User: A lone tryptophan sits on a strand of my target, a bacterial BFN domain-containing protein. How does this minibinder meet the site around it?

Target: MVPLKVLTLVVAGPTQPSVLVLQPVEDSPAGKSRIIPIWVGPTEAAQIGMALEHVKLERPMTHDLFLDALTNLDARIDSVVIYQARGQVFFSHLILSQAGRLISLDARPSDAVSLALRQDAPLYIEEAVLDSASFPFLFRGEQQTEAELAEFKTFLDHISPEDFGGIEGL

Starting binder: SEEELIIILAALVNPDFRPPLKEGDVYELETVDGEPVRIKILRNDEKELKAKIEVDDVWYAFVYNVSSRIINLEPRKR

In silico complex, binder last:
């Protein structure tokens, strides 16, 4: 199993899905890293965003209430494991620990990650899922100004299809 | 495509995936479908990365908060 971290949460406008972007904690020995994009709805994105911003509310919302219930039962989140992908849909286990016992719950990655972030619990992905569902995307950057710019353009060409037209400032 | 945009956004927020970004820098690239993308760096400091991203005829305001790791991406053109 490969440990993951949250790279970013992309929050789009109200008519567009948001994206939770995960990344392996350590780079591949081949020098290229991978990202795992998980499309989430606006409510799920808000919960993840509140976890990332460490938002504290006067009245607990469902995710915070869930954690309060765990804590009062002497339980905690042990880990989250992403174990399957079907198309753009990912499946995860939310693993709880209580008195040294591990309890596996089936959970949407959006909920599981949101809860894990609130308790700084580790995230994992099964290697087969990482290999099949991730985007290959890491550069090894050179550290000269002109070389750095050339590498950036080459990187964008490598992961995708090609250049776009110009942009002016605001 | 959405996948290509996500890859671009991931590269912008991870300095290990690209050279250092300077305010005023402009990057031009093209999707597989031939859609032009242009990125202008408006601000890059310890707390925030701001950019203007143009995809086809749509402009996005990109604002990345370094501490929260949240990207806000909003269309500007109406």
């Amino acid at each position: 199993m490969v440990p993951l971290k949250v790279l970013t949460l992309v929050v789009a406008g109200p008519t567009q899905p948001s994206v939770l972007v995960l990344q392996p904690v350590e780079d591949s020995p081949a020098g290229k890293s991978r990202i795992i994009p998980i499309w989430v709805g606006p409510t799920e994105a808000a919960q993840i965003g509140m976890a990332l911003e460490h938002v504290k509310l006067e009245r607990p919302m469902t995710h915070d209430l869930f954690l309060d219930a765990l804590t009062n039962l002497d339980a905690r989140i042990d880990s989250v494991v992403i174990y399957q992908a079907r198309g753009q849909v990912f499946f995860s286990h939310l693993i709880l620990s209580q008195a040294g016992r591990l309890i596996s719950l089936d959970a949407r990655p959006s909920d599981a990650v949101s809860l894990a972030l609130r308790q700084d619990a580790p995230l994992y992905i099964e290697e087969a899922v990482l290999d099949s569902a991730s985007f290959p995307f890491l550069f090894r950057g050179e550290q000269q100004t002109e070389a750095e710019l050339a590498e950036f353009k080459t990187f964008l060409d490598h992961i995708s299809p090609e250049d776009f037209g110009g942009i002016e400032g605001l | 495509s959405e996948e290509e945009l996500i890859i671009i956004l991931a590269a912008l927020v991870n300095p290990d995936f690209r050279p250092p970004l300077k305010e005023g820098d402009v990057y031009e690239l093209e999707t597989v479908d031939g859609e032009p993308v242009r990125i202008k760096i408006l601000r890059n400091d310890e707390k925030e990365l701001k950019a203007k991203i143009e995809v086809d005829d749509v402009w996005y305001a990109f604002v990345y908060n370094v501490s929260s790791r949240i990207i806000n991406l909003e269309p500007r053109k109406r």

Model: The binder's first helix lies against that residue, Trp39, and the target's Val10, Phe135 and Phe137. Its fifth strand pairs with the target strand carrying Leu9 and Val11. All structures and outcomes here are computed predictions about the interface, not measurements.

User: What happens on changing the binder's tryptophan 59 to methionine?

Model: Computed binding stays about level. Trp59, on the fourth strand, rests against the target's Ile167; methionine finds no lasting partner, and the binder shifts. That hydrophobic contact seems dispensable. The starting sequence remains the working design.

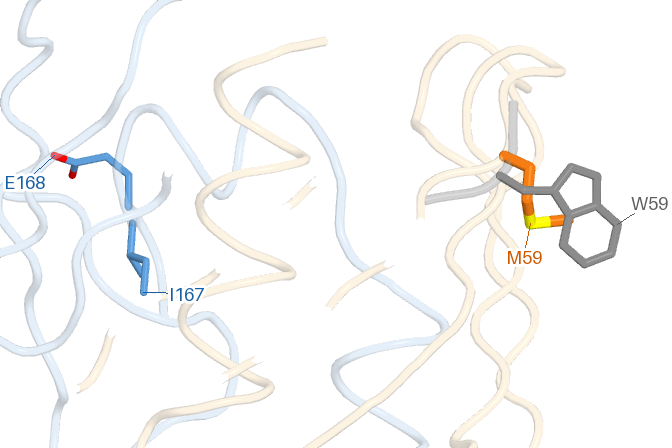
Tryptophan 59 to methionine near the target's Ile167 and Glu168, with the old side chain gray, the new one orange and target residues blue. Dashes in these pictures mark polar contacts in a single prediction; only those that persist from model to model count as bonds in the text.

User: And glutamate 30 to aspartate with lysine 52 to asparagine?

Model: The prediction is roughly a tie, so neither is kept. Lys52, on the third strand, lies against the target's Ile167 and Leu170 and hydrogen-bonds to the Glu168 backbone. The shorter asparagine loses all this, while Asp30 only grazes the target's Phe155. The target's tail appears to contribute little.

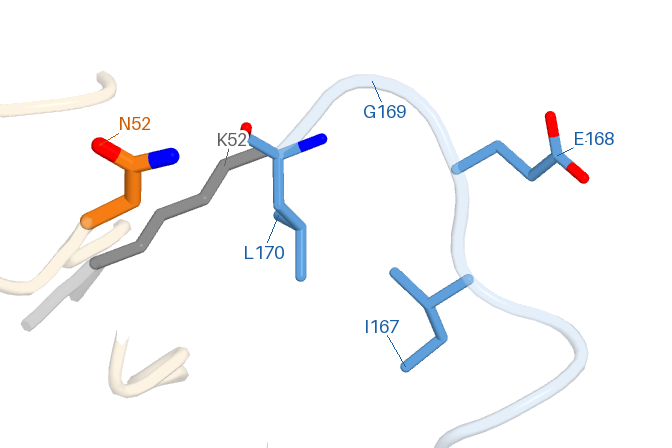
Lysine 52 to asparagine, with target residues Ile167 to Leu170.

User: What about arginine 69 to leucine?

Model: The binder is far less likely to bind, by the model, and the mutation is dropped. Arg69, on the fifth strand, bonds through its backbone to the target's Thr8 and Leu9, and through its side chain to the Val6 backbone. Leucine cannot make that side-chain hydrogen bond, which may explain why no reliable placement emerges.

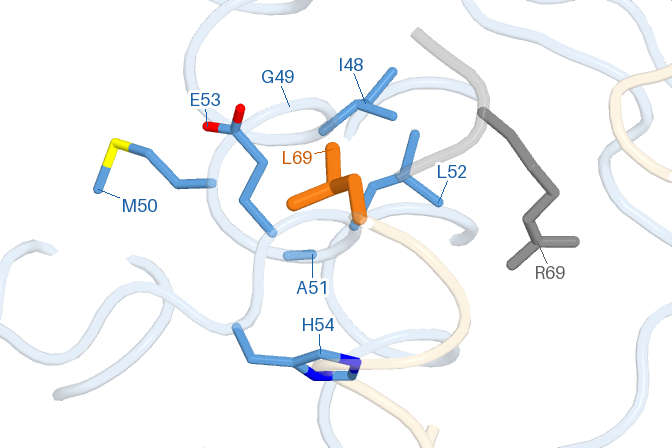
Arginine 69 to leucine, overlaid on the earlier pose beside target residues Ile48 to His54.

User: Leucine 12 to tryptophan, together with glutamate 35 to asparagine?

Model: Computed binding drops sharply, so the working design stands. Neither Leu12, in the first helix, nor Glu35, on the second strand, has a steady target contact, and the variant's position is uncertain. A bulky tryptophan might crowd the helix, but the contacts don't explain the loss.

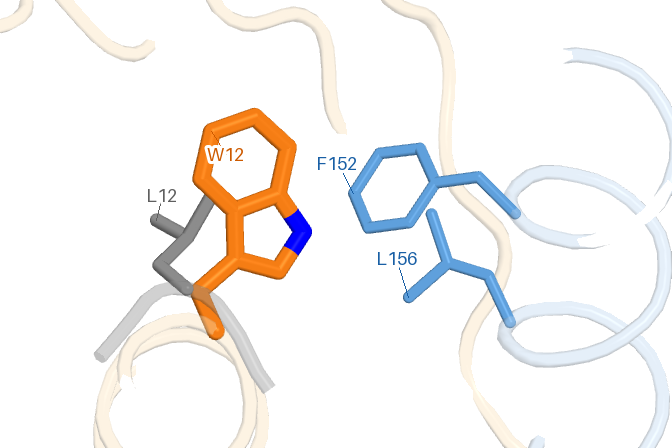
Leucine 12 to tryptophan, overlaid on the earlier pose near the target's Phe152 and Leu156.

User: How about valine 32 to proline and proline 75 to glutamate?

Model: This pair comes out ahead in the prediction and enters the working design. In a binder loop where valine had no steady partner, proline's ring meets the target's Ile159 and Ser160. Position 75 makes no lasting contact either way. The binder shifts, bringing its first helix against the target's Ile159 and Phe164 while giving up some other contacts. Either mutation could be responsible.

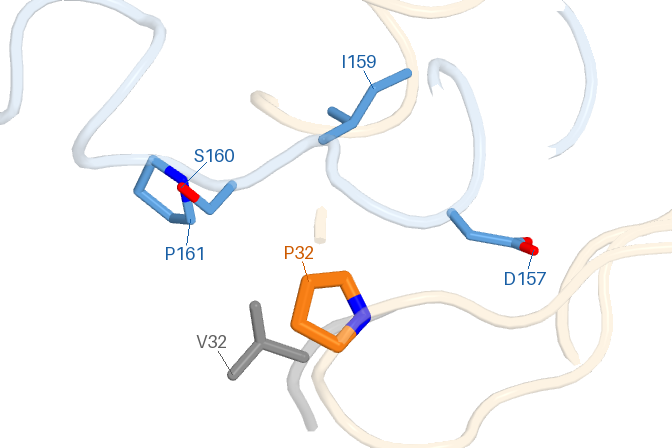
Valine 32 to proline, with the target's Asp157, Ile159, Ser160 and Pro161.

User: Then what does proline 32 to tyrosine do?

Model: It underperforms in silico, so proline stays. Tyrosine loses the contacts with the target's Ile159 and Ser160, and a new hydrogen bond from the binder's Glu3 to the target's Gln88 doesn't compensate. A compact, rigid ring may suit this loop better.

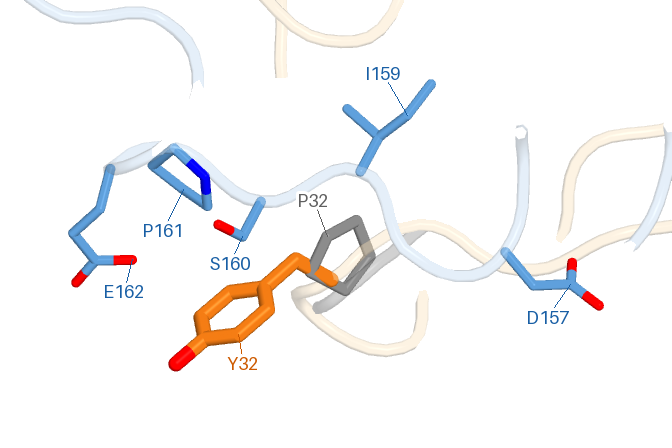
Proline 32 to tyrosine, with the target's Ile159, Ser160 and their neighbors.

User: What of isoleucine 71 to lysine?

Model: That is predicted to destabilize the complex severely and is discarded. Ile71, on the fifth strand, covers the target's Thr8 and Val10 while pairing backbones with Leu9 and Val11. Lysine yields no dependable arrangement, plausibly because it puts a charge on a largely nonpolar surface.

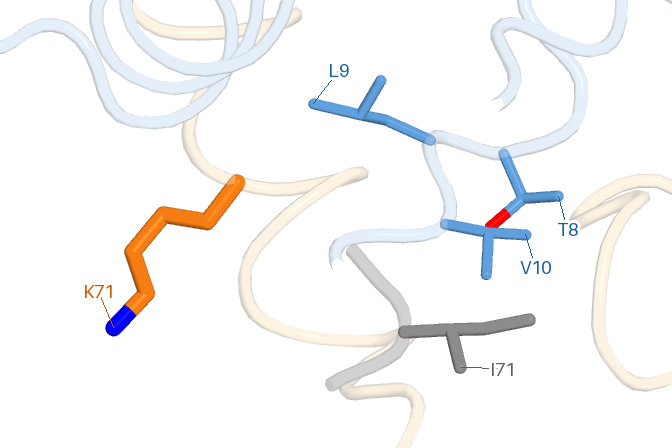
Isoleucine 71 to lysine, overlaid on the earlier pose with the target's Thr8, Leu9 and Val10.

User: And next door, isoleucine 70 to tyrosine?

Model: Computed binding falls steeply, so isoleucine remains. Ile70 nestles against Gly49, Leu52 and Glu53 on a target helix. With tyrosine the binder has no convincing placement; the hollow beside that glycine is probably too small for the ring.

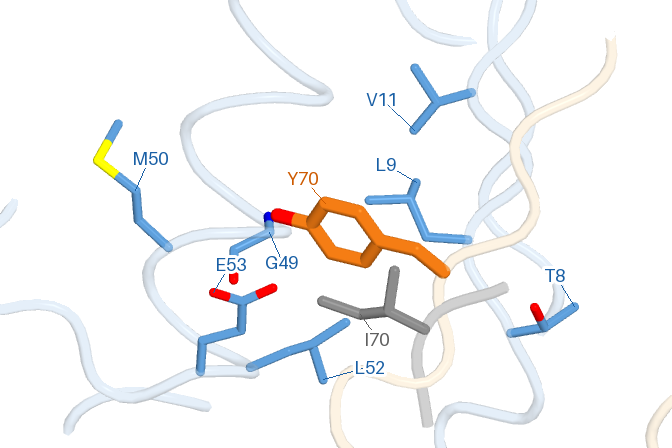
Isoleucine 70 to tyrosine among the target's Leu9, Gly49, Leu52 and Glu53.

User: How does proline 20 to phenylalanine fare?

Model: It outperforms the working design in silico and is carried forward. Proline in this binder loop touches the target's Gln144; phenylalanine keeps that contact and also reaches Leu149. The binder shifts, with Glu3 regaining the target's Phe135 and a few other contacts lapsing. The larger ring likely helps by covering more hydrophobic surface.

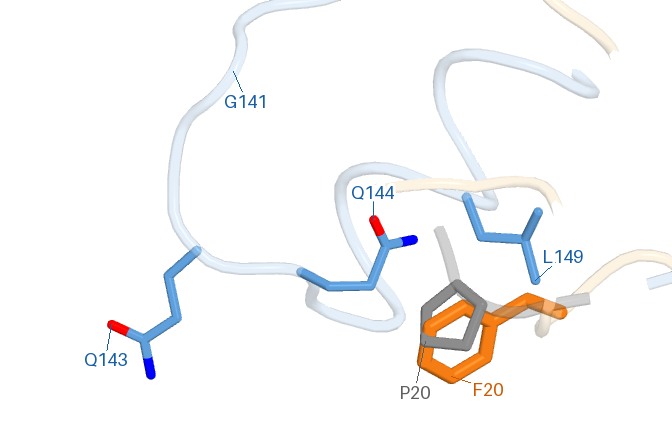
Proline 20 to phenylalanine, with the target's Gly141, Gln143, Gln144 and Leu149.

User: Glutamate 2 to aspartate plus tyrosine 64 to arginine?

Model: By the model, this variant is much less likely to bind, and it is set aside. Glu2, in the first helix, only brushes the target's Pro17 and Trp39, as Tyr64, on the fourth strand, does Leu7 and Thr8. No trustworthy complex is predicted. Arginine might disturb the binder's own packing, but these light contacts don't identify a cause.

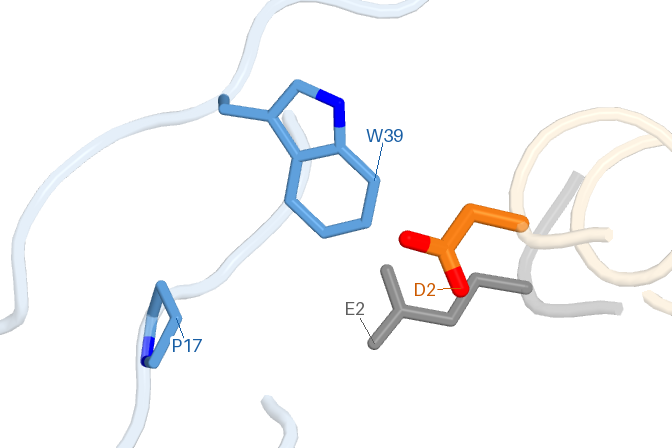
Glutamate 2 to aspartate, with the target's Pro17 and Trp39.

User: What about tyrosine 27 to isoleucine with leucine 73 to glutamate?

Model: They come out far behind in the prediction, and neither is kept. Tyr27, on the first strand, leans on the target's Lys153, and Leu73 pairs backbones with the target's Val11. The variant's placement is unresolved. Glutamate could unsettle the paired strand, though losing the aromatic ring may also matter.

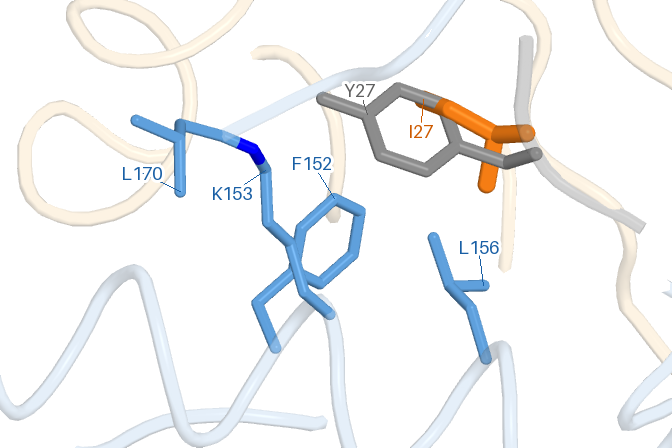
Tyrosine 27 to isoleucine, overlaid on the earlier pose near the target's Phe152, Lys153 and Leu156.

User: And tyrosine 27 to phenylalanine alone?

Model: Computed binding hardly moves, and tyrosine stays. In a shifted pose, the ring leaves the target's Lys153 and just skims Phe164. Neither the hydroxyl nor the lysine contact seems essential.

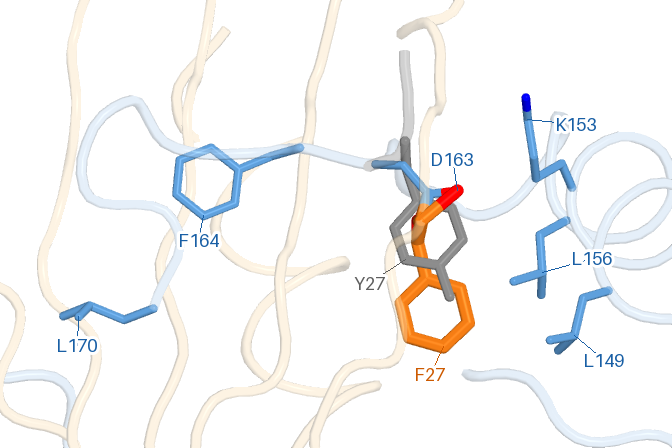
Tyrosine 27 to phenylalanine, with the target's Lys153, Leu156 and Phe164.

User: Isoleucine 71 to methionine, along with glutamate 75 to threonine?

Model: The variant performs about equally in silico, leaving the working design unchanged. Methionine loses the target's Thr8 but keeps Val10 and both backbone bonds. Thr75 hydrogen-bonds to the target's Gln16, which glutamate only grazed. Set beside the lysine trial, this suggests position 71 needs hydrophobic character more than an exact shape.

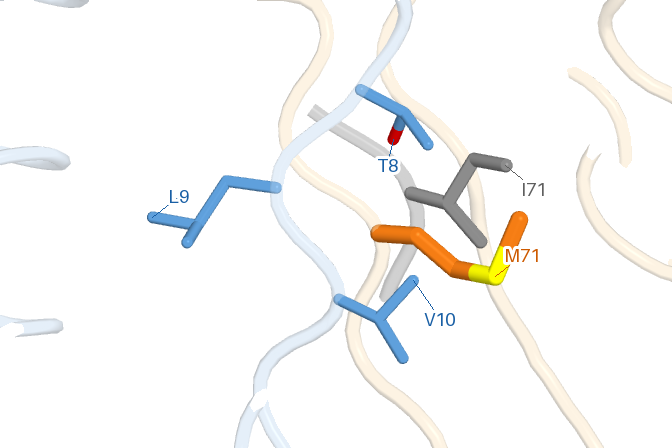
Isoleucine 71 to methionine, with the target's Thr8, Leu9 and Val10.

User: What comes of aspartate 16 to phenylalanine and arginine 69 to glycine?

Model: Computed binding goes down heavily, so both are dropped. In the loop after the binder's first helix, Phe16 trades a backbone hydrogen bond with the target's Gln144 for contact with Gly141. Gly69 keeps the backbone bonds to the target's Thr8 and Leu9 but loses the side-chain bond to Val6. That echoes the leucine trial, although position 16 may share the blame.

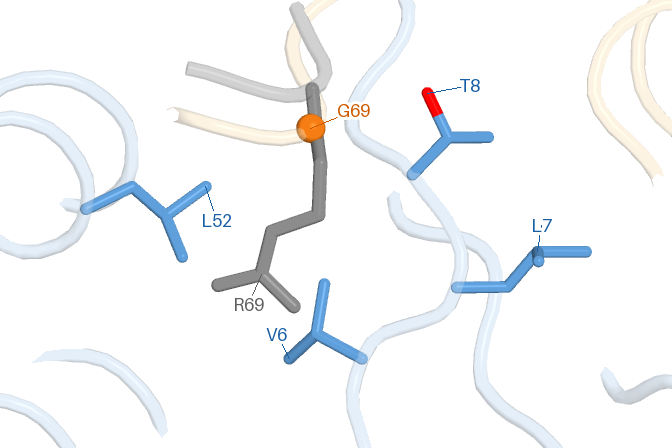
Arginine 69 to glycine, with the target's Val6, Leu7, Thr8 and Leu52.

User: Proline 15 to tyrosine with arginine 38 to phenylalanine?

Model: This combination comes out behind in the prediction and isn't adopted. Pro15, in that same loop, lightly touches the target's Leu7 and Gln144, whereas tyrosine holds no contact. Position 38, on the second strand, has no steady partner before or after. So small a contact change leaves the decline unexplained.

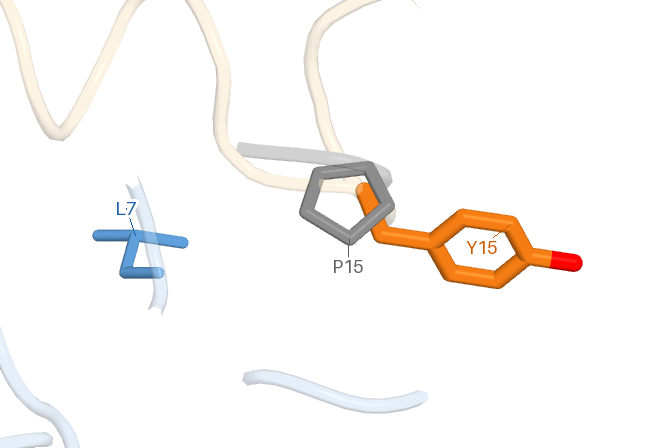
Proline 15 to tyrosine, near the target's Leu7.

User: How about asparagine 14 to glutamate and lysine 77 to proline?

Model: Together they are predicted to stabilize the complex, and both join the working design. Asn14, just past the first helix, only skims the target's Phe137; glutamate lies against both Phe137 and Phe139, perhaps through its longer carbon chain. Position 77, near the binder's end, has no steady contact in either form, but its contribution cannot be separated out.

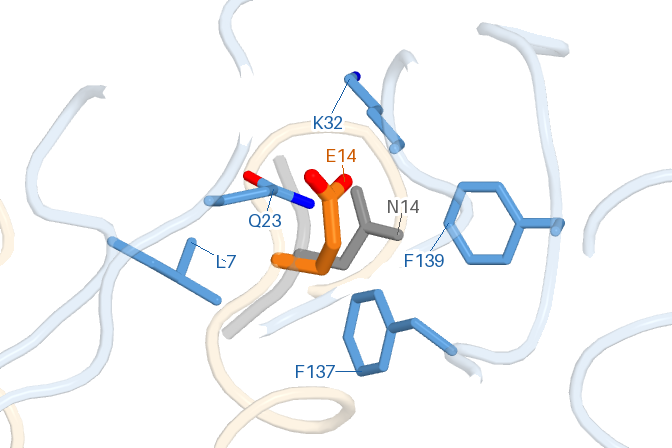
Asparagine 14 to glutamate, with the target's Lys32, Phe137 and Phe139.

User: And leucine 29 to asparagine?

Model: The binder is about as likely to bind, by the model, and leucine stays. Leu29, on the first strand, meets the target's Leu156 and Ile159. The polar asparagine gives up both, and the binder's Glu14 loses the target's Phe139, so these contacts appear optional.

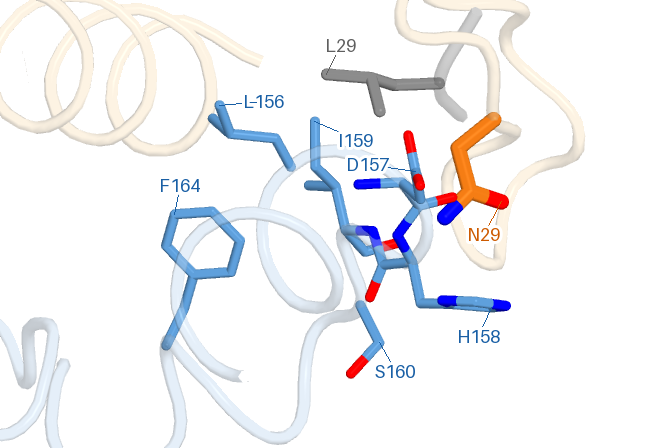
Leucine 29 to asparagine, with the target's Leu156, Ile159 and Phe164.

User: Which design is best overall, and what does this target want?

Model: The best comes out far ahead of the start, with a confidently predicted interface. It carries asparagine 14 to glutamate, proline 20 to phenylalanine, valine 32 to proline, proline 75 to glutamate and lysine 77 to proline.

Final binder: SEEELIIILAALVEPDFRPFLKEGDVYELETPDGEPVRIKILRNDEKELKAKIEVDDVWYAFVYNVSSRIINLEERPR

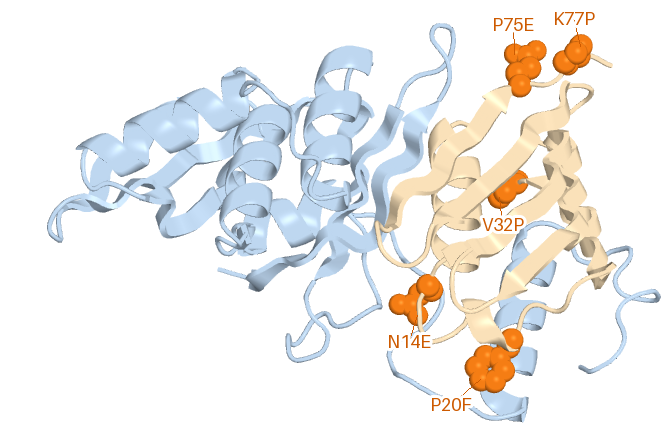
The whole final complex, with the target pale blue, the binder pale orange and side chains that differ from the start as orange spheres.

The predictions favor a binder strand, residues 69 to 73, paired with the target's Leu9 and Val11. It prefers arginine at 69 to reach the Val6 backbone, a compact hydrophobe at 70 against Gly49 and Leu52, and isoleucine or methionine at 71 over Val10.

They also favor covering the target's aromatic and aliphatic patches: the first helix and Glu14 against Trp39, Phe135, Phe137 and Phe139, and the binder's Phe17 and Phe20 against Leu149. Proline is preferred over tyrosine at binder position 32, although its target contacts do not persist in the final complex.

Contacts with the target's tail count for little in these predictions. What they advise avoiding is disruption of the paired strand: leucine in place of Arg69, a bulky ring at 70 or a positive charge at 71.